# Side-chain swaps in an antibody against an SMP-30/gluconolaconase/LRE-like protein

The target is an SMP-30/gluconolaconase/LRE-like protein from Pseudomonadota: MNRLGRDEPLPPQMQGRWIGADDPLSELVVNGGTITCFGSVVNYDHKVIIEKDGALTVGLGVDDDSRIDDFQRENITGLVITPDGRFVVYNVRFGLEFVRPTP

The starting antibody Fv, numbered sequentially along each chain: VH: EVQLVQSGAEVKKPGASVKVSCKASGYTKDSEIMHWVRQAPGQGLEWIGGILPLLDLAFYRRKFQGRVTMTADTSTSTVYMELSSLRSEDTAVYYCARGSGSSPAYYYWGQGTLVTVSS VL: DVQVTQSPSSLSASVGDRVTITCRSSESLPEYYGKIYFSWYLHKPGKAPQLLIYEASKRASGVPDRFSGSGSGTDFTLTISSLQPEDFATYYCQQISNSPLTFGQGTKVEIK

Here is the predicted structure of the unmutated complex.
């Protein structure tokens, strides 16, 4: 398991500002290791970056076992760029697709 | 319009396994989680878990952990739920269900698959 | 686990009646991303459940205006302003905020 800290950046392909594919009022901002989803900072401690079958996945986690349930309840828990270039963030409830904003 | 079509009814003995399929037709998204919900006779609805087909990544309700396996075949727009070590209390109608892309509420439901577990 | 308790378990009503069904969650359901992930479904025997209300108060496509939802925190309400013959069914609420996703136990609305 190759864990990276919160301060390590997410992959370059995920950096910057994104809007929801089905809701342009939904905003996701990735700045280094900081993820701001719909105006709220995702409160995670570590990430794992996985490349498999052409997909680039970032799994988010917390170091303190007592926080795992709250983290899973309150946040996205993963981000993926598909082989065909779609950017999806997800948790147990849903997956949301994001696109770059158009000028 | 999205339509979810499930495999047919099954009769099983205790200790056996059952595998139920759910095929999506029409416009489908592999980025949308497919959920499984069951209803035992005289009981309410119970969430079993869900799968994100894009990653073949499953999330299971703890009481089913170890007995349930969910998989996806994105080439056929089909997800599967397999429940092992069946007991009589697993007799239920099993539904697949998913959100609409902008909401996780279950807009689309399969027709249901009756699984009967009898000794 | 978040428990969701529906009240009443059953009720008898006549066509034209106003029906109110409540759900109470064991924990306050906060807003995530500006939304409250709470839903209501209608279920008739032999058919799949049908989404009525999502995000606590929004009607799903094709759902008649007589259905309305409200609530936040722990208390959520489904109201049918004038009951119609096709509305005799079992109604379920669902919280989608916390894993595991949980349903209320159901409210059976029967003809009087």

All structures here are computed, so every effect on binding is a prediction rather than a measurement.

## The heavy-chain CDR2 loop

What happens with heavy-chain L54->V, which shortens a leucine resting against target T82 and V88? Predicted stability is essentially unchanged, and the starting design remains the template, the best design so far on which each candidate is built. Valine keeps T82 but loses V88, suggesting that the longer reach is dispensable.

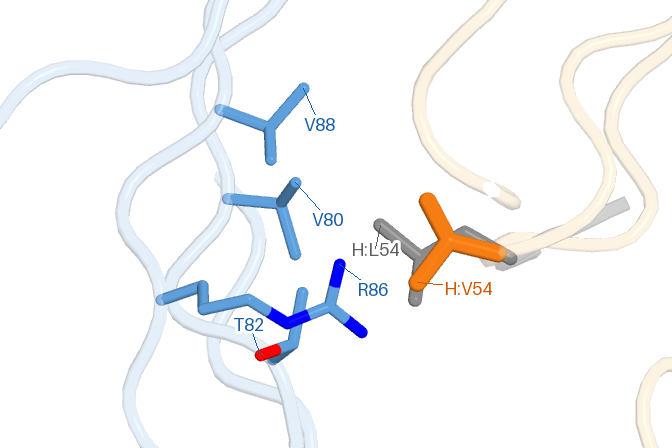
Heavy-chain L54->V, with the old side chain in gray, the new one in orange, and target V80, T82, R86 and V88 in blue. The close-ups each come from a single predicted structure, whose polar contacts are dashed; the text follows the consensus of the predictions, so the two can differ.

How does heavy-chain F59->L fare, replacing a ring that lies against target N91 and V92? This swap is predicted to destabilize the complex severely and is dropped. The candidate has no reliable modeled pose, but leucine may lack the broad, flat surface needed to cover this target loop.

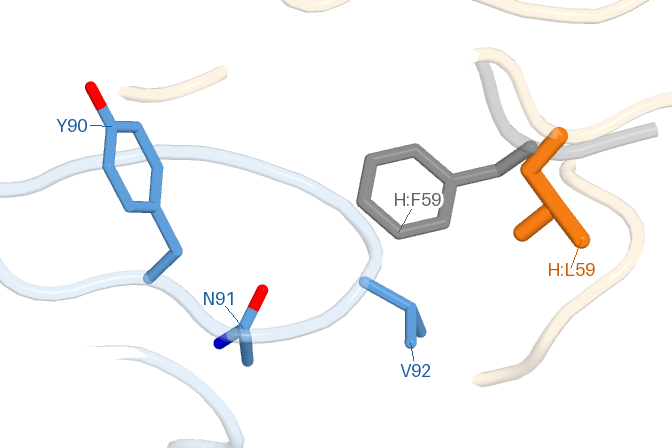
Heavy-chain F59->L beside target Y90, N91 and V92.

## The light-chain CDR3 loop

What does light-chain S97->N do, where serine's backbone hydrogen-bonds to target R93? It is predicted to leave stability about the same, so the template stands. Asparagine makes the same bond, probably because a backbone contact depends little on the side chain.

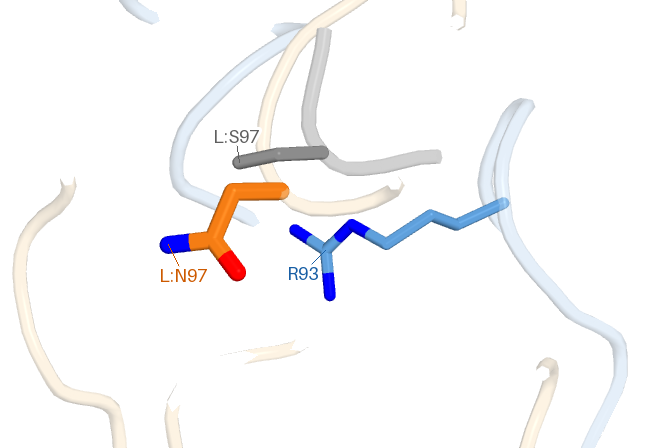
Light-chain S97->N with target R93.

What about light-chain I96->L, whose isoleucine touches target R93 and hydrogen-bonds to it through the backbone? Leucine is predicted to stabilize the complex, and this candidate becomes the template. The new residue only grazes R93, but heavy-chain P104 and light-chain Y37 now meet that arginine. Moving the side-chain branch away from the backbone may let these neighbors settle closer.

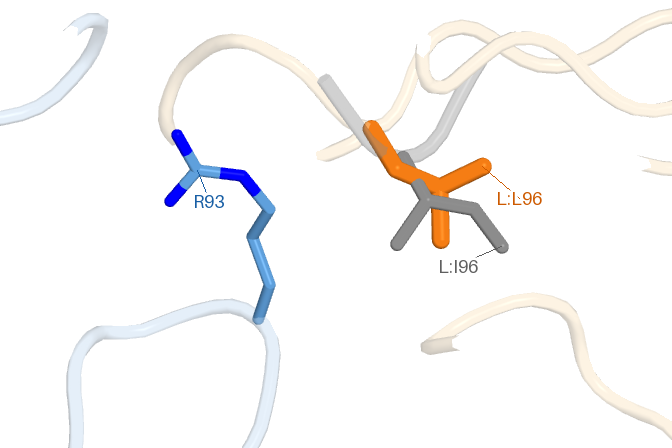
Light-chain I96->L with target R93.

What follows from light-chain N98->D, which puts a negative charge where asparagine contacts target R73? No appreciable change in stability is predicted, and the template keeps asparagine. Aspartate adds a salt bridge to R73, while light-chain Y33 loses target C37. The cost of pulling water away from the charges may offset their attraction.

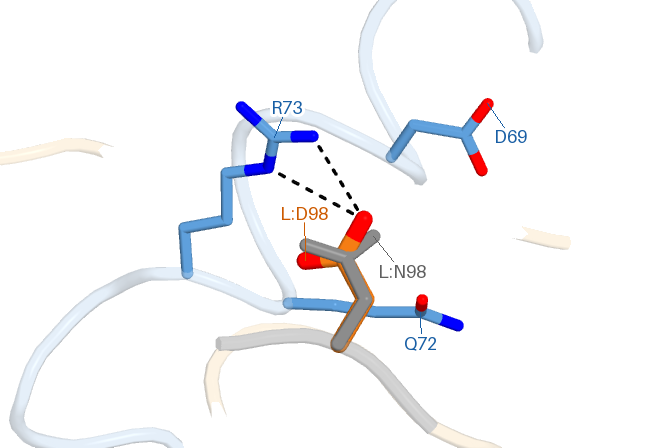
Light-chain N98->D near target D69, Q72 and R73.

## The heavy-chain CDR1 loop

How does the complex respond to heavy-chain D30->E, lengthening the acid that forms a salt bridge with target R86? The swap is predicted to destabilize it greatly, so aspartate stays. No dependable pose emerges. Since the charge is conserved, the site probably demands aspartate's particular reach or its effect on loop shape.

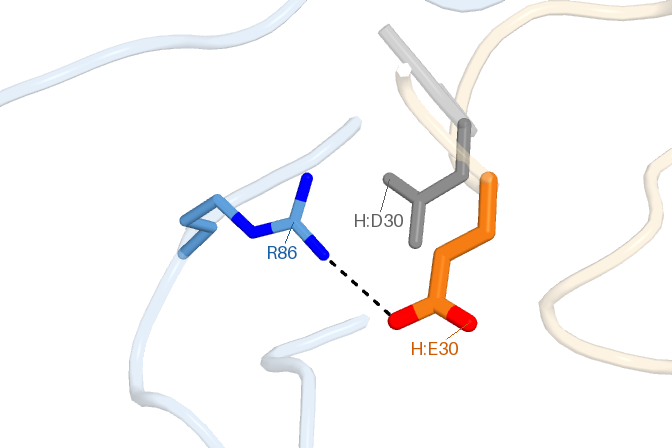
Heavy-chain D30->E with target R86.

What is the effect of heavy-chain I33->Q, where isoleucine sits against target V92 and F94? Glutamine is predicted to destabilize the complex sharply and is not kept. Its contacts cannot be assigned with confidence, though a polar amide plausibly suits these hydrophobic partners poorly.

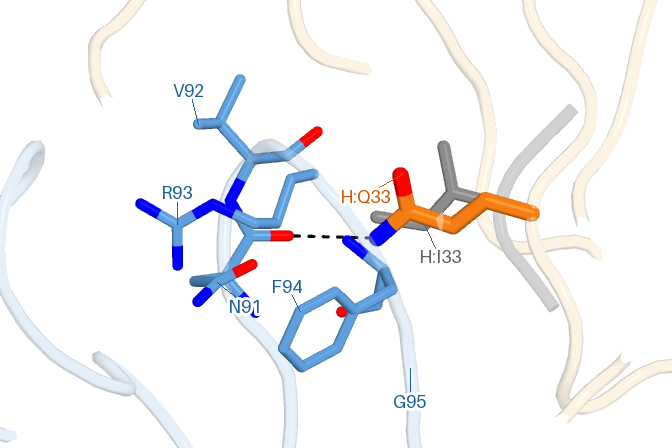
Heavy-chain I33->Q beside the target stretch from N91 to G95.

## Around the target's V92–R93 loop

What comes of light-chain L96->G, removing a side chain that only brushes target R93? The removal is predicted to destabilize the complex, and leucine stays. Glycine also has little contact with R93. Heavy-chain P104 and light-chain Y37 lose target F94, although heavy-chain S102 gains target F94 and L96. Leucine's bulk may support the surrounding loops in a way that flexible glycine cannot.

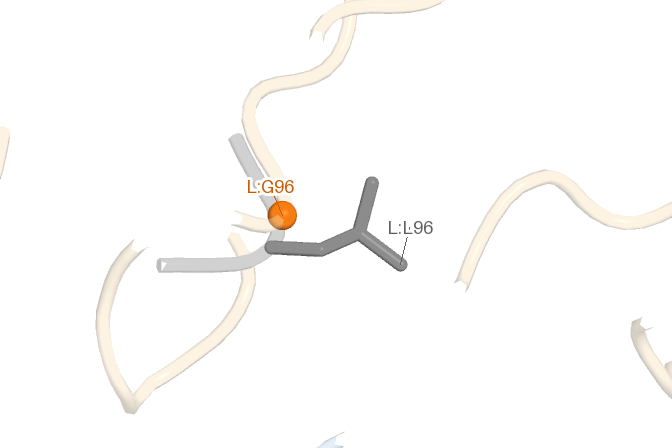
Light-chain L96->G, with no target residue near enough to draw.

How does heavy-chain F59->L behave in the current template, where the ring contacts target V92? Again it is predicted to destabilize the complex severely, and it is set aside. There is no trustworthy pose to inspect, but the same result in both backgrounds points to a need for the ring's size or shape.

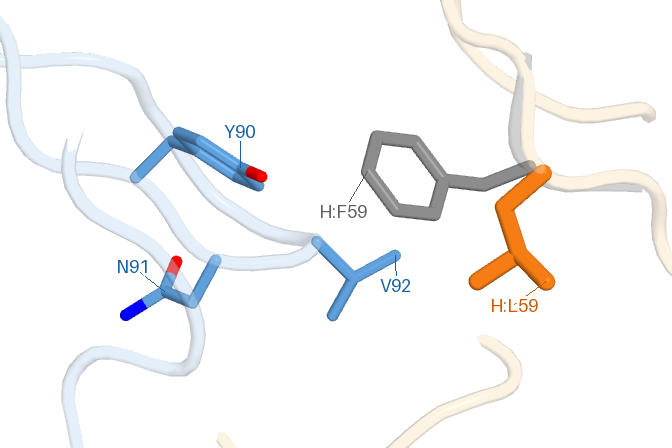
Heavy-chain F59->L laid onto the earlier design's pose, with target Y90, N91 and V92.

## The heavy-chain CDR1 and CDR3 loops

Does heavy-chain Y27->R matter, given that this tyrosine has no lasting contact with the target? The prediction is for roughly equal stability, leaving the template as it is. Arginine finds no steady partner either, which may explain the indifference, even though light-chain Y33 gains a hydrogen bond to the backbone of target C37.

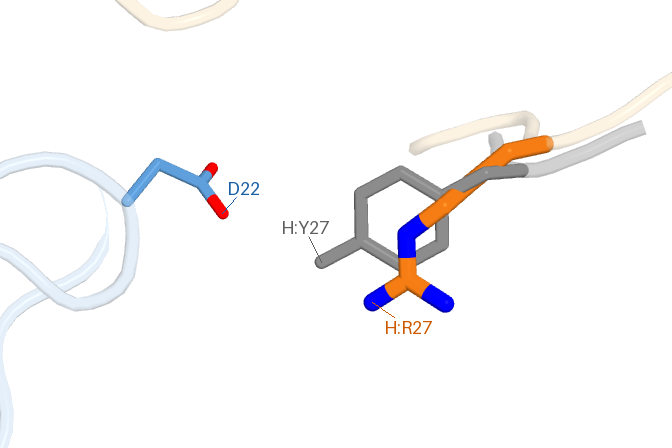
Heavy-chain Y27->R with target D22.

What if heavy-chain I33->N places a short amide where isoleucine meets target V92 and F94? This swap is predicted to destabilize the complex greatly and is discarded. As with glutamine, the pose is uncertain. Amides of both lengths fare badly, so lost hydrophobic character is a likelier cause than length.

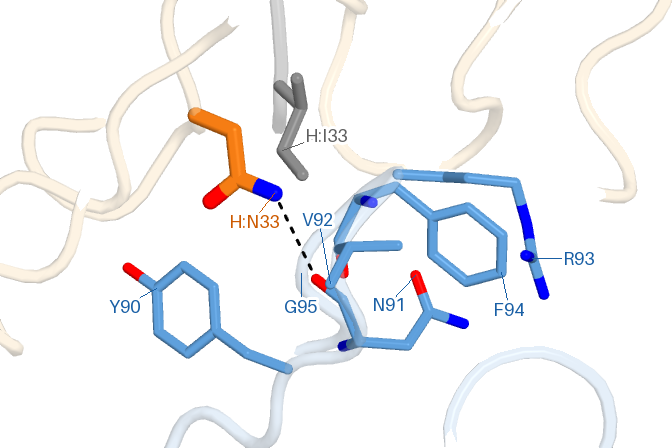
Heavy-chain I33->N beside the target stretch from Y90 to G95.

Where does heavy-chain P104->K lead, replacing a proline nestled against target R93 and F94? The template keeps proline, because lysine is predicted to destabilize the complex strongly. Without a credible pose the cause is conjecture: lysine could loosen the loop, crowd the site or repel R93.

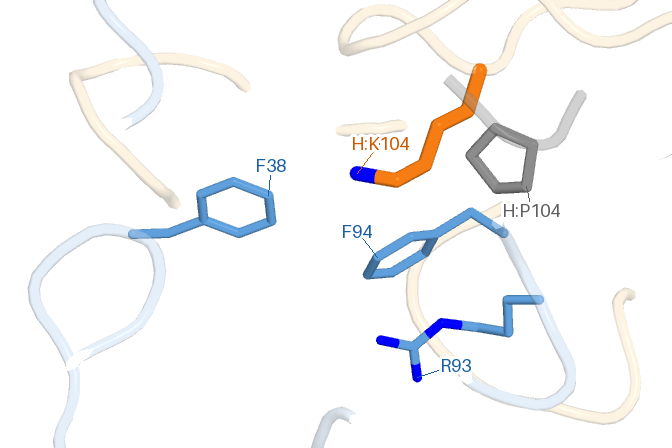
Heavy-chain P104->K with target F38, R93 and F94.

## The flanks near target R73 and E97

What does light-chain Y32->S bring, trading a ring that leans on target R73 and E74 for a small hydroxyl side chain? It is predicted to stabilize the complex and joins light-chain L96 in the template. Serine still touches E74 and hydrogen-bonds to its backbone. Light-chain E27 now rests against target R73, though it also nears the like-charged target D69. A smaller residue may let the loop fit this helical patch more closely.

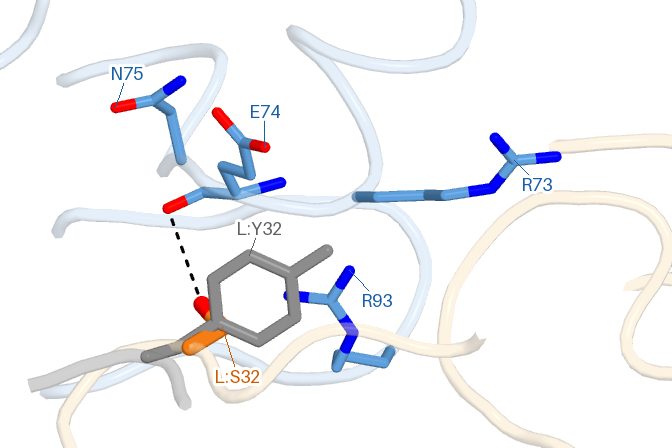
Light-chain Y32->S with target R73, E74, N75 and R93.

And heavy-chain S31->Y, where serine touches target V88 and hydrogen-bonds to target E97? Tyrosine is predicted to stabilize the complex, making this candidate the template. It gives up the E97 hydrogen bond, forms one with target D22, and lies across target V88, L96 and E97. The gain likely comes from covering more strand surface while still giving the hydroxyl a partner.

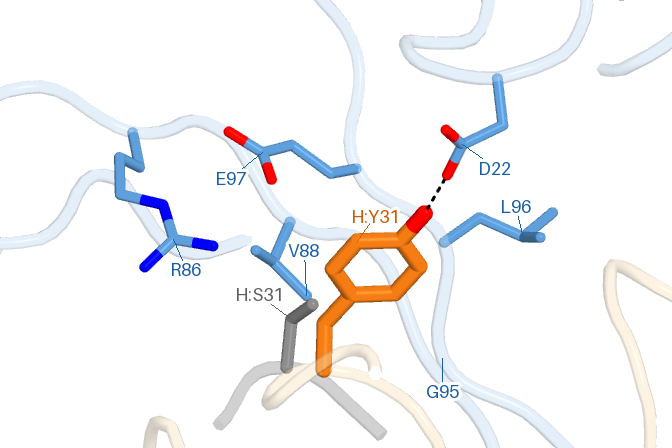
Heavy-chain S31->Y with target D22, R86, V88, G95, L96 and E97.

What results from light-chain N98->Y, when asparagine now contacts target Q72 and R73 and hydrogen-bonds to the latter? The swap is predicted to destabilize the complex and is left out. Tyrosine still touches R73 but loses Q72 and the hydrogen bond, and light-chain S32 loses its bond to the backbone of target E74. Since the similarly sized aspartate is tolerated in place of asparagine in an earlier template, the ring's bulk is a plausible cause.

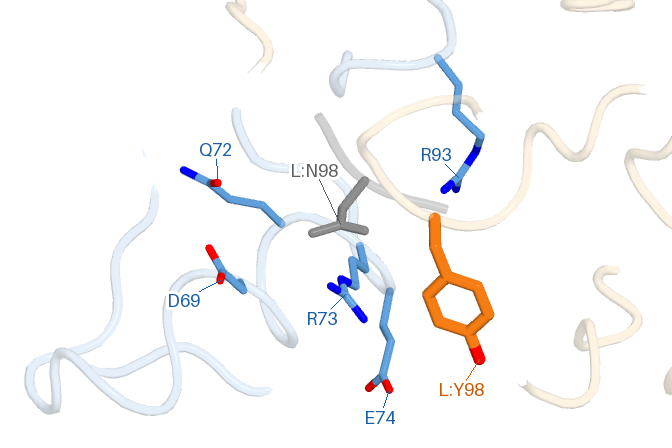
Light-chain N98->Y with target D69, Q72, R73, E74 and R93.

## The whole interface

The best candidate combines light-chain I96->L, light-chain Y32->S and heavy-chain S31->Y. Together these swaps are predicted to stabilize the complex greatly relative to the start, and the interface is modeled with confidence.

Its sequence: VH: EVQLVQSGAEVKKPGASVKVSCKASGYTKDYEIMHWVRQAPGQGLEWIGGILPLLDLAFYRRKFQGRVTMTADTSTSTVYMELSSLRSEDTAVYYCARGSGSSPAYYYWGQGTLVTVSS VL: DVQVTQSPSSLSASVGDRVTITCRSSESLPESYGKIYFSWYLHKPGKAPQLLIYEASKRASGVPDRFSGSGSGTDFTLTISSLQPEDFATYYCQQLSNSPLTFGQGTKVEIK

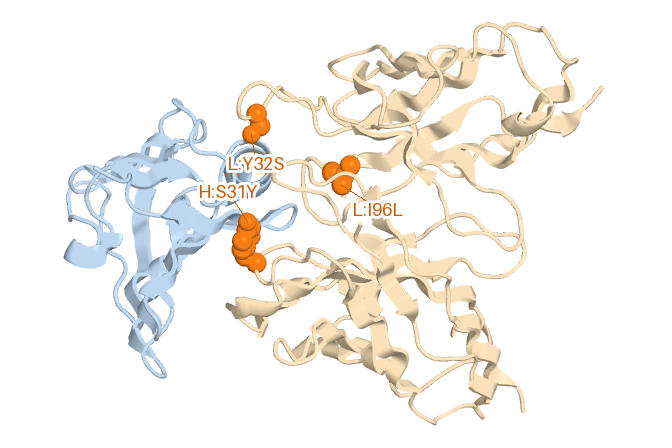
The final complex, with the target in pale blue, the antibody in pale orange and the side chains that differ from the start as orange spheres.

The predictions favor a hydrophobic center around target Y90 to F94, with an aromatic ring at heavy-chain 59, a nonpolar side chain such as isoleucine at heavy-chain 33, and proline at heavy-chain 104. Light-chain 96 and 97 hold target R93 through their backbones, with leucine preferred at 96 and either serine or asparagine accepted at 97.

On the flanks, they favor a short acid at heavy-chain 30 for target R86, a tyrosine at heavy-chain 31 reaching target D22 and V88, and small polar residues at light-chain 32 and 98 against the target's Q72–E74 helix. They argue against amides at heavy-chain 33, leucine at heavy-chain 59, a longer acid at heavy-chain 30, lysine at heavy-chain 104, glycine at light-chain 96, and bulky tyrosines at light-chain 32 and 98.